The surface that this minibinder covers on its target, a SnoaL-like domain-containing protein from Actinomycetes, is built mostly from helices and loops, with a small contribution from strands. It mixes aromatic and aliphatic side chains with charged groups and stretches rich in glycine and proline.

Target sequence: MPRSPRDVLAAYHRAILALSADDLADLYAPDGVHEFPFLTPGRPDRYRGREEIRAGYRASWGARTPVRLQEIHDVAVFDGADPEIVVGLWRATARFAPDAAPITLSGLLILRVRDGLVVHAYDYLDFLGAFHASGRLPDLLGFLGAPAGGSG

Starting design, 71 residues: MTRREVVDRRIDALREVAAGPDDPSGRAARSLLYVIFFFLGLGFDEDNPAFLSYFERFLDEFERAAAARRR

The two are predicted to dock like this:
């Protein structure tokens, strides 16, 4: 029997906790879409297809980044009126360097699941909260807002 | 070498300085490296030109400051 949307959401969090691009991508239909609706310079707006999803997360979670996820859970889960839809309000704890203090991350994940596979994901990460909690909000603002040197 | 590969080599050099003595250059290198790791861990794309330009500017500033300390 195909996995329910809630079962797929649980599998999604296990893949994230493992930082496994292969496990994550394998949850998607071959032509599934992973969308990042909060458009942010320097980040993609979406990945189209299982293999683009795999490649994108391999790049993000590759050997160069020492990020480790300690825990992730949903603080609330909502079923959509459309039975293919599940929404998870998630919270996580991560370290972005081996000797760094853990940071609380949060977000919203909307999955459309068909035949036990994700056909569309809407991934809303709270970037402002992440940078604020880490004390790095000035770095984000510097990246997003500052012209190169302002000096010309 | 591609632009991305040049930036990668400069980040590797930064890691060497960060692993060295706890002096002003080492502390500055560690601080910048942690900013880079934070952006990468949140999924910012290393092939994106705006991302590369942002970090090239700080690598330039770091390297200029390090050279000035040696004079």
């Amino acid at each position: 029997m195909p996995r329910s949307p809630r079962d797929v959401l649980a599998a999604y969090h296990r893949a994230i906790l493992a930082l496994s691009a292969d496990d994550l991508a394998d949850l998607y239909a071959p032509d599934g879409v992973h969308e990042f609706p909060f458009l942010t310079p320097g980040r993609p707006d979406r990945y189209r297809g299982r293999e683009e999803i795999r490649a994108g997360y391999r790049a993000s979670w590759g050997a160069r980044t020492p990020v480790r996820l300690q825990e992730i859970h949903d603080v609330a889960v909502f079923d959509g009126a459309d039975p293919e839809i599940v929404v998870g309000l998630w919270r996580a704890t991560a370290r972005f360097a081996p000797d760094a203090a853990p940071i609380t991350l949060s977000g919203l994940l909307i999955l459309r699941v068909r035949d036990g596979l994700v056909v569309h994901a809407y991934d809303y990460l709270d970037f402002l909260g992440a940078f604020h909690a880490s004390g790095r909000l000035p770095d984000l603002l510097g990246f997003l807002g500052a012209p190169a040197g302002g000096s010309g | 070498m591609t632009r991305r590969e040049v930036v990668d080599r400069r980040i590797d050099a930064l890691r060497e300085v960060a692993a060295g003595p706890d002096d002003p250059s080492g502390r500055a290198a560690r601080s910048l490296l942690y900013v880079i790791f934070f952006f990468l861990g949140l999924g910012f794309d290393e092939d994106n030109p705006a991302f590369l330009s942002y970090f090239e500017r700080f690598l330039d500033e770091f390297e200029r400051a390090a050279a000035a300390r040696r004079r």

All structures and binding outcomes in this ranked series of variants are computed predictions, and none has been measured.

The first mutant combines N48L and Y54L. In the starting binder, the loop residue Asn48 rests against target Gly42, while Tyr54 in helix 3 lies on target Gly142 and Phe143 and hydrogen-bonds to the backbone of Asp139. Predicted affinity falls sharply. The complex cannot be modelled reliably, so the new contacts are unknown. Leucine offers neither the ring nor the hydroxyl of tyrosine, but either substitution could be responsible.

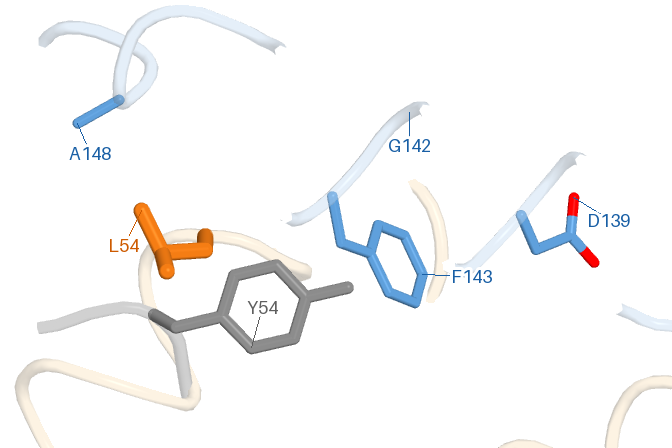
Y54L is shown near target Asp139, Gly142 and Phe143, with the old side chain in gray, the new one in orange and the target's residues in blue. Dashes in these pictures mark polar contacts in a single prediction; some don't hold up in repeat predictions, and the text doesn't count them.

G41S and G43D add side chains in helix 2 and the following loop. Binder Gly41 only grazes target Thr65 and Phe96, as binder Gly43 does target Arg43, Pro44 and Ser60. The result is a poorer predicted binder than the starting design, with no dependable placement on the target. The glycines may provide room or backbone flexibility where the helix ends.

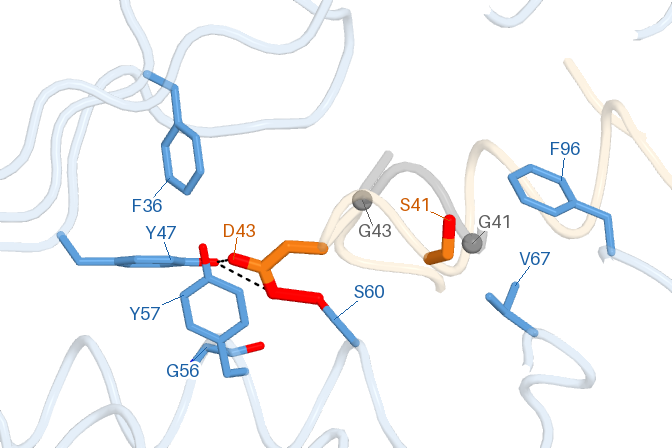
G43D and G41S are shown among target Phe36, Tyr57, Ser60, Val67 and Phe96.

F39M and Y54F alter two binder residues that both touch target Asp139 and Phe143; Phe39, in helix 2, also meets target Phe131. This mutant is expected to be a weaker binder than the starting design, and its binding geometry is uncertain. The cost may lie in losing the ring at position 39, the hydrogen-bonding hydroxyl at position 54, or both.

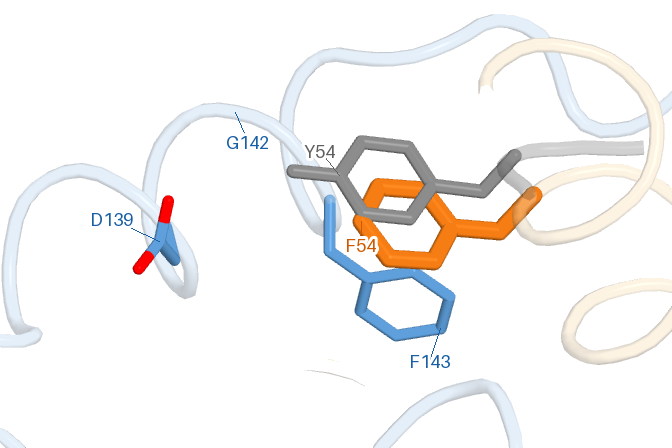
Y54F appears beside target Asp139, Gly142 and Phe143.

Y34F removes the hydroxyl from binder Tyr34, a helix 2 residue that touches target Ala97 and hydrogen-bonds to Asp99, while Y54A removes the ring lying on target Gly142 and Phe143. Predicted affinity falls, and the starting design remains the best so far. No trustworthy model of the complex emerges, though each substitution eliminates a hydrogen-bonding group that may help position the binder.

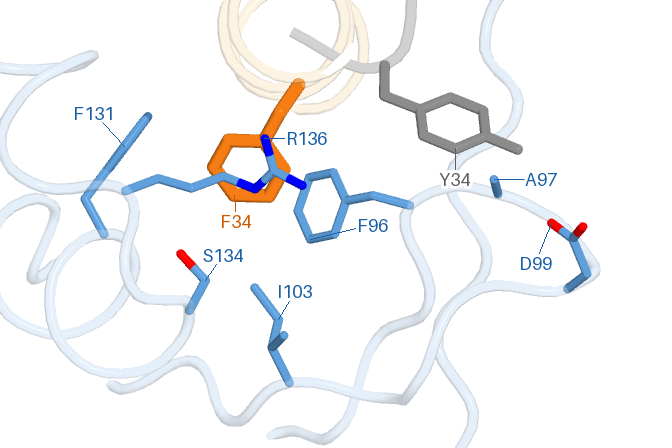
Y34F is drawn with target Phe96, Ala97, Asp99 and Arg136.

F37Y and F38L change neighbours in helix 2. Binder Phe37 sits against target Pro66, and binder Phe38 among target Phe96, Ile103, Ala130, Phe131, Ser134 and Arg136. The pair gives a better predicted binder and is carried forward. Tyr37 touches target Thr65 as well as Pro66, and Leu38 retains target Phe96, Phe131, Ser134 and Arg136. Nearby, binder Ser31 gains a hydrogen bond to target Arg136, and binder Tyr34 and Leu42 reach target Ser134 and Leu125, respectively. The smaller leucine may let the helix settle more closely, although its effect cannot be separated from that of Tyr37.

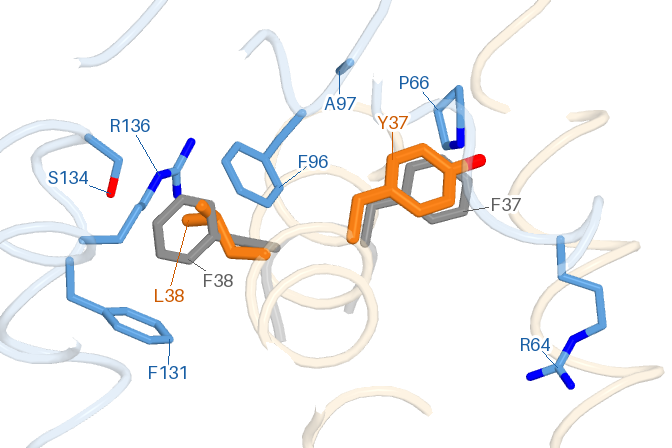
F38L and F37Y are shown with target Pro66, Phe96, Phe131, Ser134 and Arg136.

In this new background, Y34N replaces a ring that contacts target Phe96, Ala97, Ala100, Ser134 and Arg136. The mutant is expected to be a weaker binder than the best design so far. Asparagine only brushes target Ala97, Asp99 and Arg136, and binder Leu38 loses touch with target Ser134. A short polar side chain probably cannot span the gap between target loop and helix as tyrosine does.

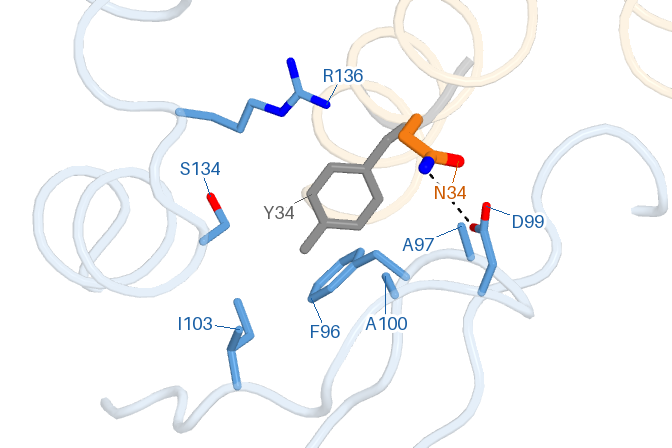
Y34N appears among target Phe96, Ala97, Asp99, Ala100 and Arg136.

A50Q and F58R both lie in helix 3, where binder Ala50 has only glancing contact with target Phe143 and Gly150, and binder Phe58 with target Asp139. Predicted affinity rises greatly, and both substitutions are kept. Gln50 lies against target Phe143, Arg58 forms a salt bridge with target Asp139, and binder Arg15 comes to rest against target Arg64. A positive side chain suits a carboxylate better than a phenyl ring does, and glutamine reaches farther than alanine, so both may contribute.

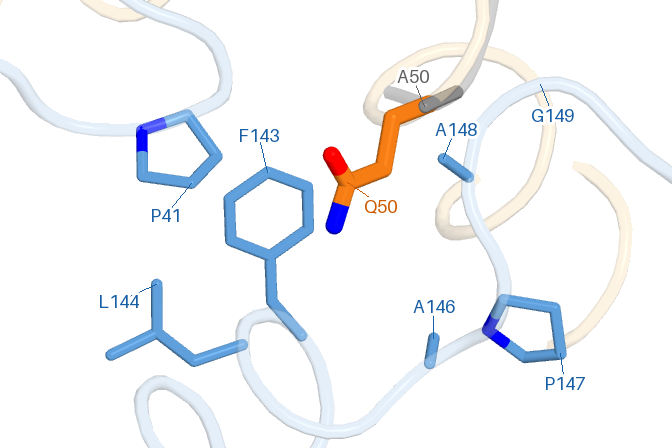
A50Q is shown near target Pro41, Phe143, Leu144 and Ala148.

L38F and L42G act on two leucines of helix 2. Binder Leu38 now touches target Phe96, Phe131 and Arg136. Binder Leu42 nestles among target Phe96, Leu125, Ala130 and Phe131, its backbone hydrogen-bonded to target Arg43. This is a much poorer predicted binder than the best design so far. Phe38 adds contacts with target Ala130 and Ser134, but the new glycine keeps only the backbone bond, and helix 1 loses interactions with target Arg64. Emptying the hydrophobic site around binder position 42 is a likely cause, though restoring Phe38 may share the blame.

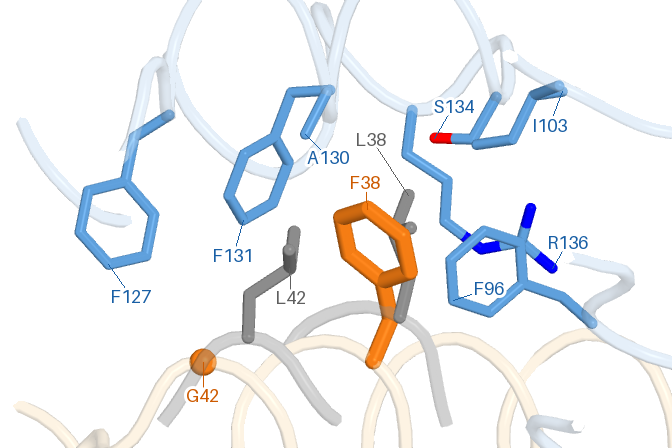
L38F and L42G are drawn with target Phe96, Phe127, Ala130 and Phe131.

Q50R lengthens the helix 3 side chain that lies against target Phe143 and gives it a charge. The mutant is expected to be a stronger binder and becomes the best design so far. Arg50 touches target Pro41, Phe143 and Ala148 and hydrogen-bonds to the backbone of Phe143, Leu144 and Ala146. Its guanidinium group probably suits the carbonyl oxygens left exposed where the target helix ends. The gain comes despite the loss of a salt bridge between binder Asp8 and target Arg64.

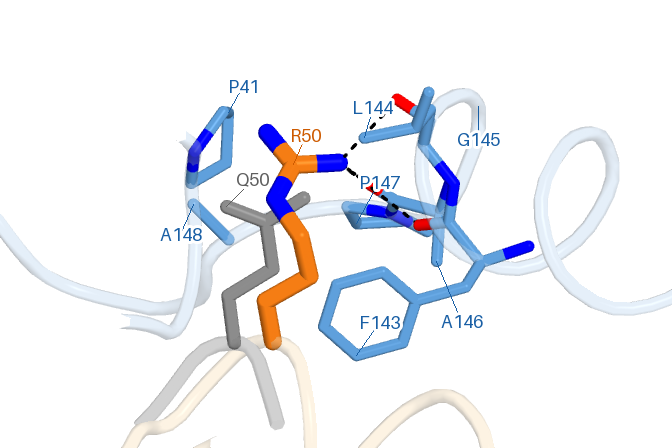
Q50R appears beside target Pro41, Phe143, Leu144, Ala146 and Ala148.

L38M puts an unbranched chain in place of the leucine touching target Phe96, Phe131 and Arg136. Predicted affinity is essentially unchanged, so leucine stays. Methionine additionally reaches target Ala130 and Ser134, and the salt bridge from binder Asp8 returns, but binder Phe44 parts from target Phe131. The site seems to accept either hydrophobic side chain, and wider contact brings no clear benefit.

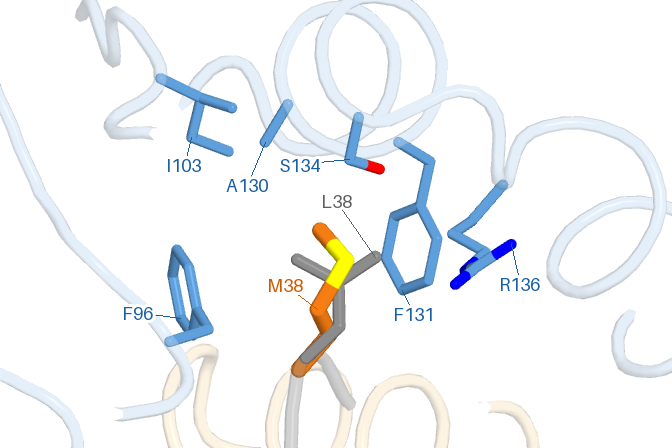
L38M is shown among target Phe96, Ala130, Phe131, Ser134 and Arg136.

L42P places proline at the end of helix 2, where leucine contacts target Phe96, Leu125, Ala130 and Phe131. Predicted affinity falls far below that of the best design so far. The backbone bond to target Arg43 survives, but proline lies against target Tyr57 instead, and binder Phe44 loses target Phe131 and Phe143. Proline probably distorts the local backbone and, like glycine before it, leaves the leucine's site unfilled.

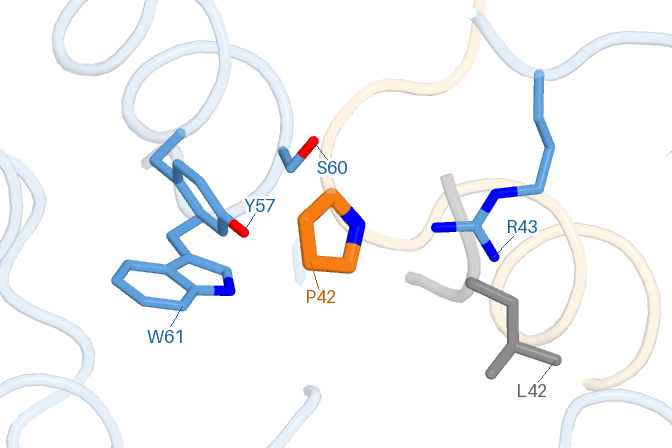
L42P is shown with the old binder laid onto the new pose, near target Arg43, Tyr57, Ser60 and Trp61.

F39Q is paired with S53N. Binder Phe39 lies among target Phe131, Asp139, Leu140 and Phe143, while Ser53 in helix 3 scarcely reaches target Pro147. Together they make a poorer predicted binder. Gln39 keeps only target Phe131 and Phe143, Asn53 hydrogen-bonds to the backbone of target Pro147, and the charge pairs around target Arg64 rearrange. The new hydrogen bond may be too little compensation for placing a polar amide in a largely hydrophobic patch.

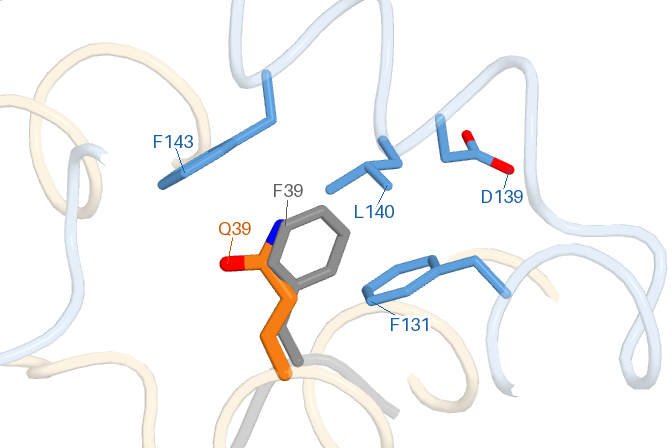
F39Q is drawn with target Phe131, Asp139, Leu140 and Phe143.

Y34T shortens the side chain lying between target Phe96, Ala97, Ala100, Ser134 and Arg136, and P49F enlarges the one that meets target Gly149 at the start of helix 3. A weaker binder is expected. Thr34 makes only marginal contact, whereas Phe49 touches target Gly149 and Gly150, and binder Tyr37 reaches target Ala97. The resemblance to Y34N suggests that the missing tyrosine matters, without excluding an effect of Phe49.

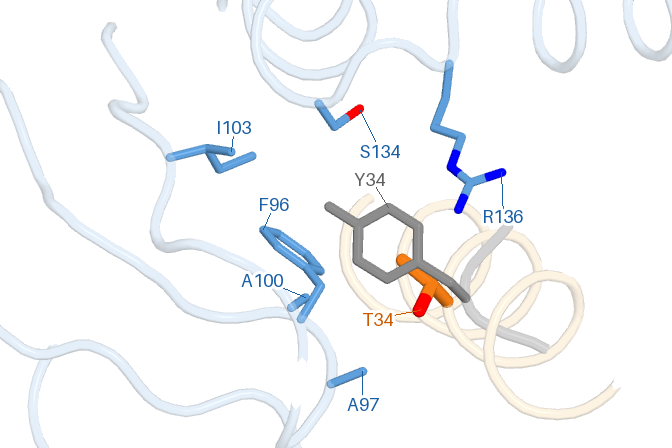
Y34T appears near target Phe96, Ala97, Ala100, Ser134 and Arg136.

L38A trims the leucine touching target Phe96, Phe131 and Arg136, while P49E replaces the proline beside target Gly149 with an acid. Predicted affinity falls steeply. Glu49 still meets target Gly149, but Ala38 reaches only target Phe96, and binder Ser31 loses its hydrogen bond to target Arg136. Alanine is probably too small for this site, though the added charge could also carry a cost.

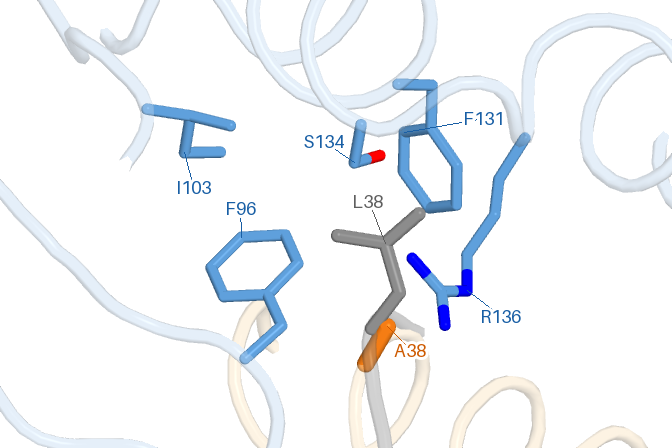
L38A is shown among target Phe96, Ile103, Phe131 and Arg136.

Y34I and G43S change the binder tyrosine that spans target Phe96, Ala97, Ala100, Ser134 and Arg136, and the loop glycine that skims target Gly42, Arg43, Pro44 and Ser60. The mutant is a poorer predicted binder than the best design so far. Ile34 retains only target Arg136, Ser43 meets target Phe36, and binder Phe44 loses target Phe131. Hydrophobicity alone may not replace the reach of tyrosine, but the loop substitution clouds that reading.

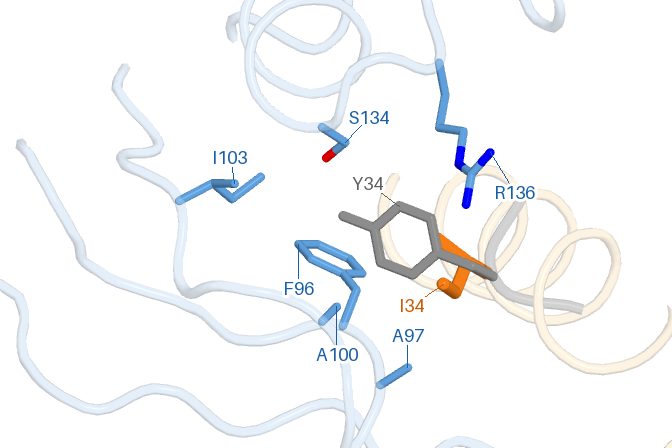
Y34I is drawn with target Phe96, Ala97, Ala100, Ser134 and Arg136.

Y37F takes the hydroxyl from the ring on target Pro66, and R58Y replaces the arginine paired with target Asp139. This combination is expected to be a much weaker binder. Phe37 still rests on target Pro66, and Tyr58 hydrogen-bonds to target Asp139. Trading a salt bridge for a neutral hydrogen bond is a plausible cause, consistent with the earlier gain when Arg58 arrived, although neither mutant isolates that position.

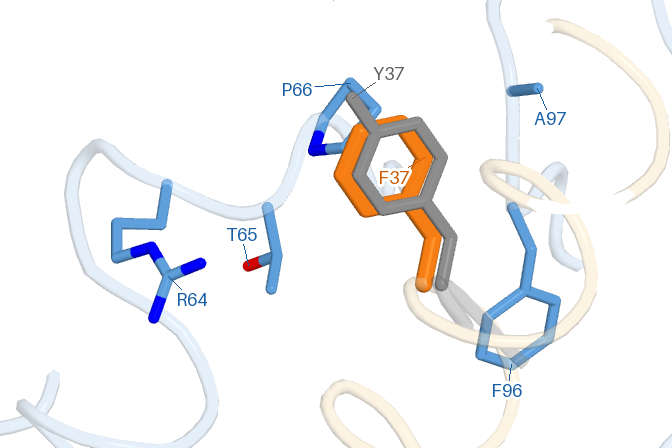
Y37F appears beside target Arg64, Thr65, Pro66 and Phe96.

P49T alone changes the helix 3 proline that touches target Gly149. Predicted affinity holds about level, and proline is retained. Threonine has no consistent contact with the target, binder Asp12 loses its salt bridge with target Arg64, and binder Phe44 loses target Phe127. These particular contacts therefore seem dispensable.

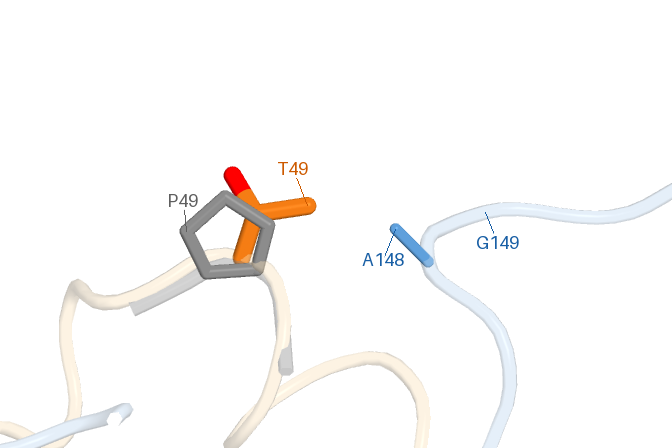
P49T is shown near target Ala148 and Gly149.

The best design overall carries F37Y, F38L, A50R (by way of glutamine) and F58R. It is a far better predicted binder than the starting design, and its interface is modelled with confidence.

Final sequence: MTRREVVDRRIDALREVAAGPDDPSGRAARSLLYVIYLFLGLGFDEDNPRFLSYFERRLDEFERAAAARRR

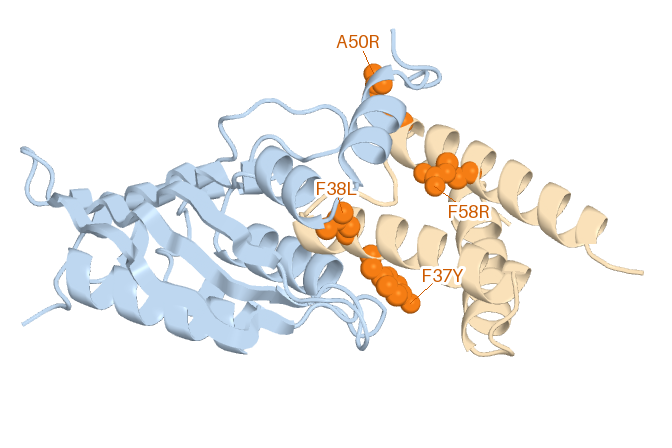
The whole final complex is shown with the target in pale blue, the binder in pale orange and the side chains that differ from the start as orange spheres.

The predictions favor a binder whose helix 2 fills the hydrophobic surface around target Phe96, Phe131 and Phe143. On the binder, that means tyrosine at position 34, leucine or methionine at 38, leucine at 42 and probably phenylalanine at 39, with Tyr37 resting on target Pro66. In the following loop, binder Phe44 extends the aromatic contact and Asp45 pairs its backbone with that of target Gly42, though neither is varied here.

From helix 3, the predictions favor long side chains that donate hydrogen bonds: Arg50 for the backbone around target Phe143 to Ala146, Tyr54 for the backbone of target Asp139, and Arg58 for that residue's carboxylate. The case for Arg50 is direct, while the other two rest on paired substitutions. Binder position 49 tolerates threonine, and salt bridges to target Arg64 come and go without tracking the outcome. The predictions argue against shrinking binder Tyr34 or putting proline at 42. With less certainty, they also disfavor glycine at 42, alanine at 38, a polar residue at 39, side chains at 41 and 43, and replacing Tyr54 or Arg58.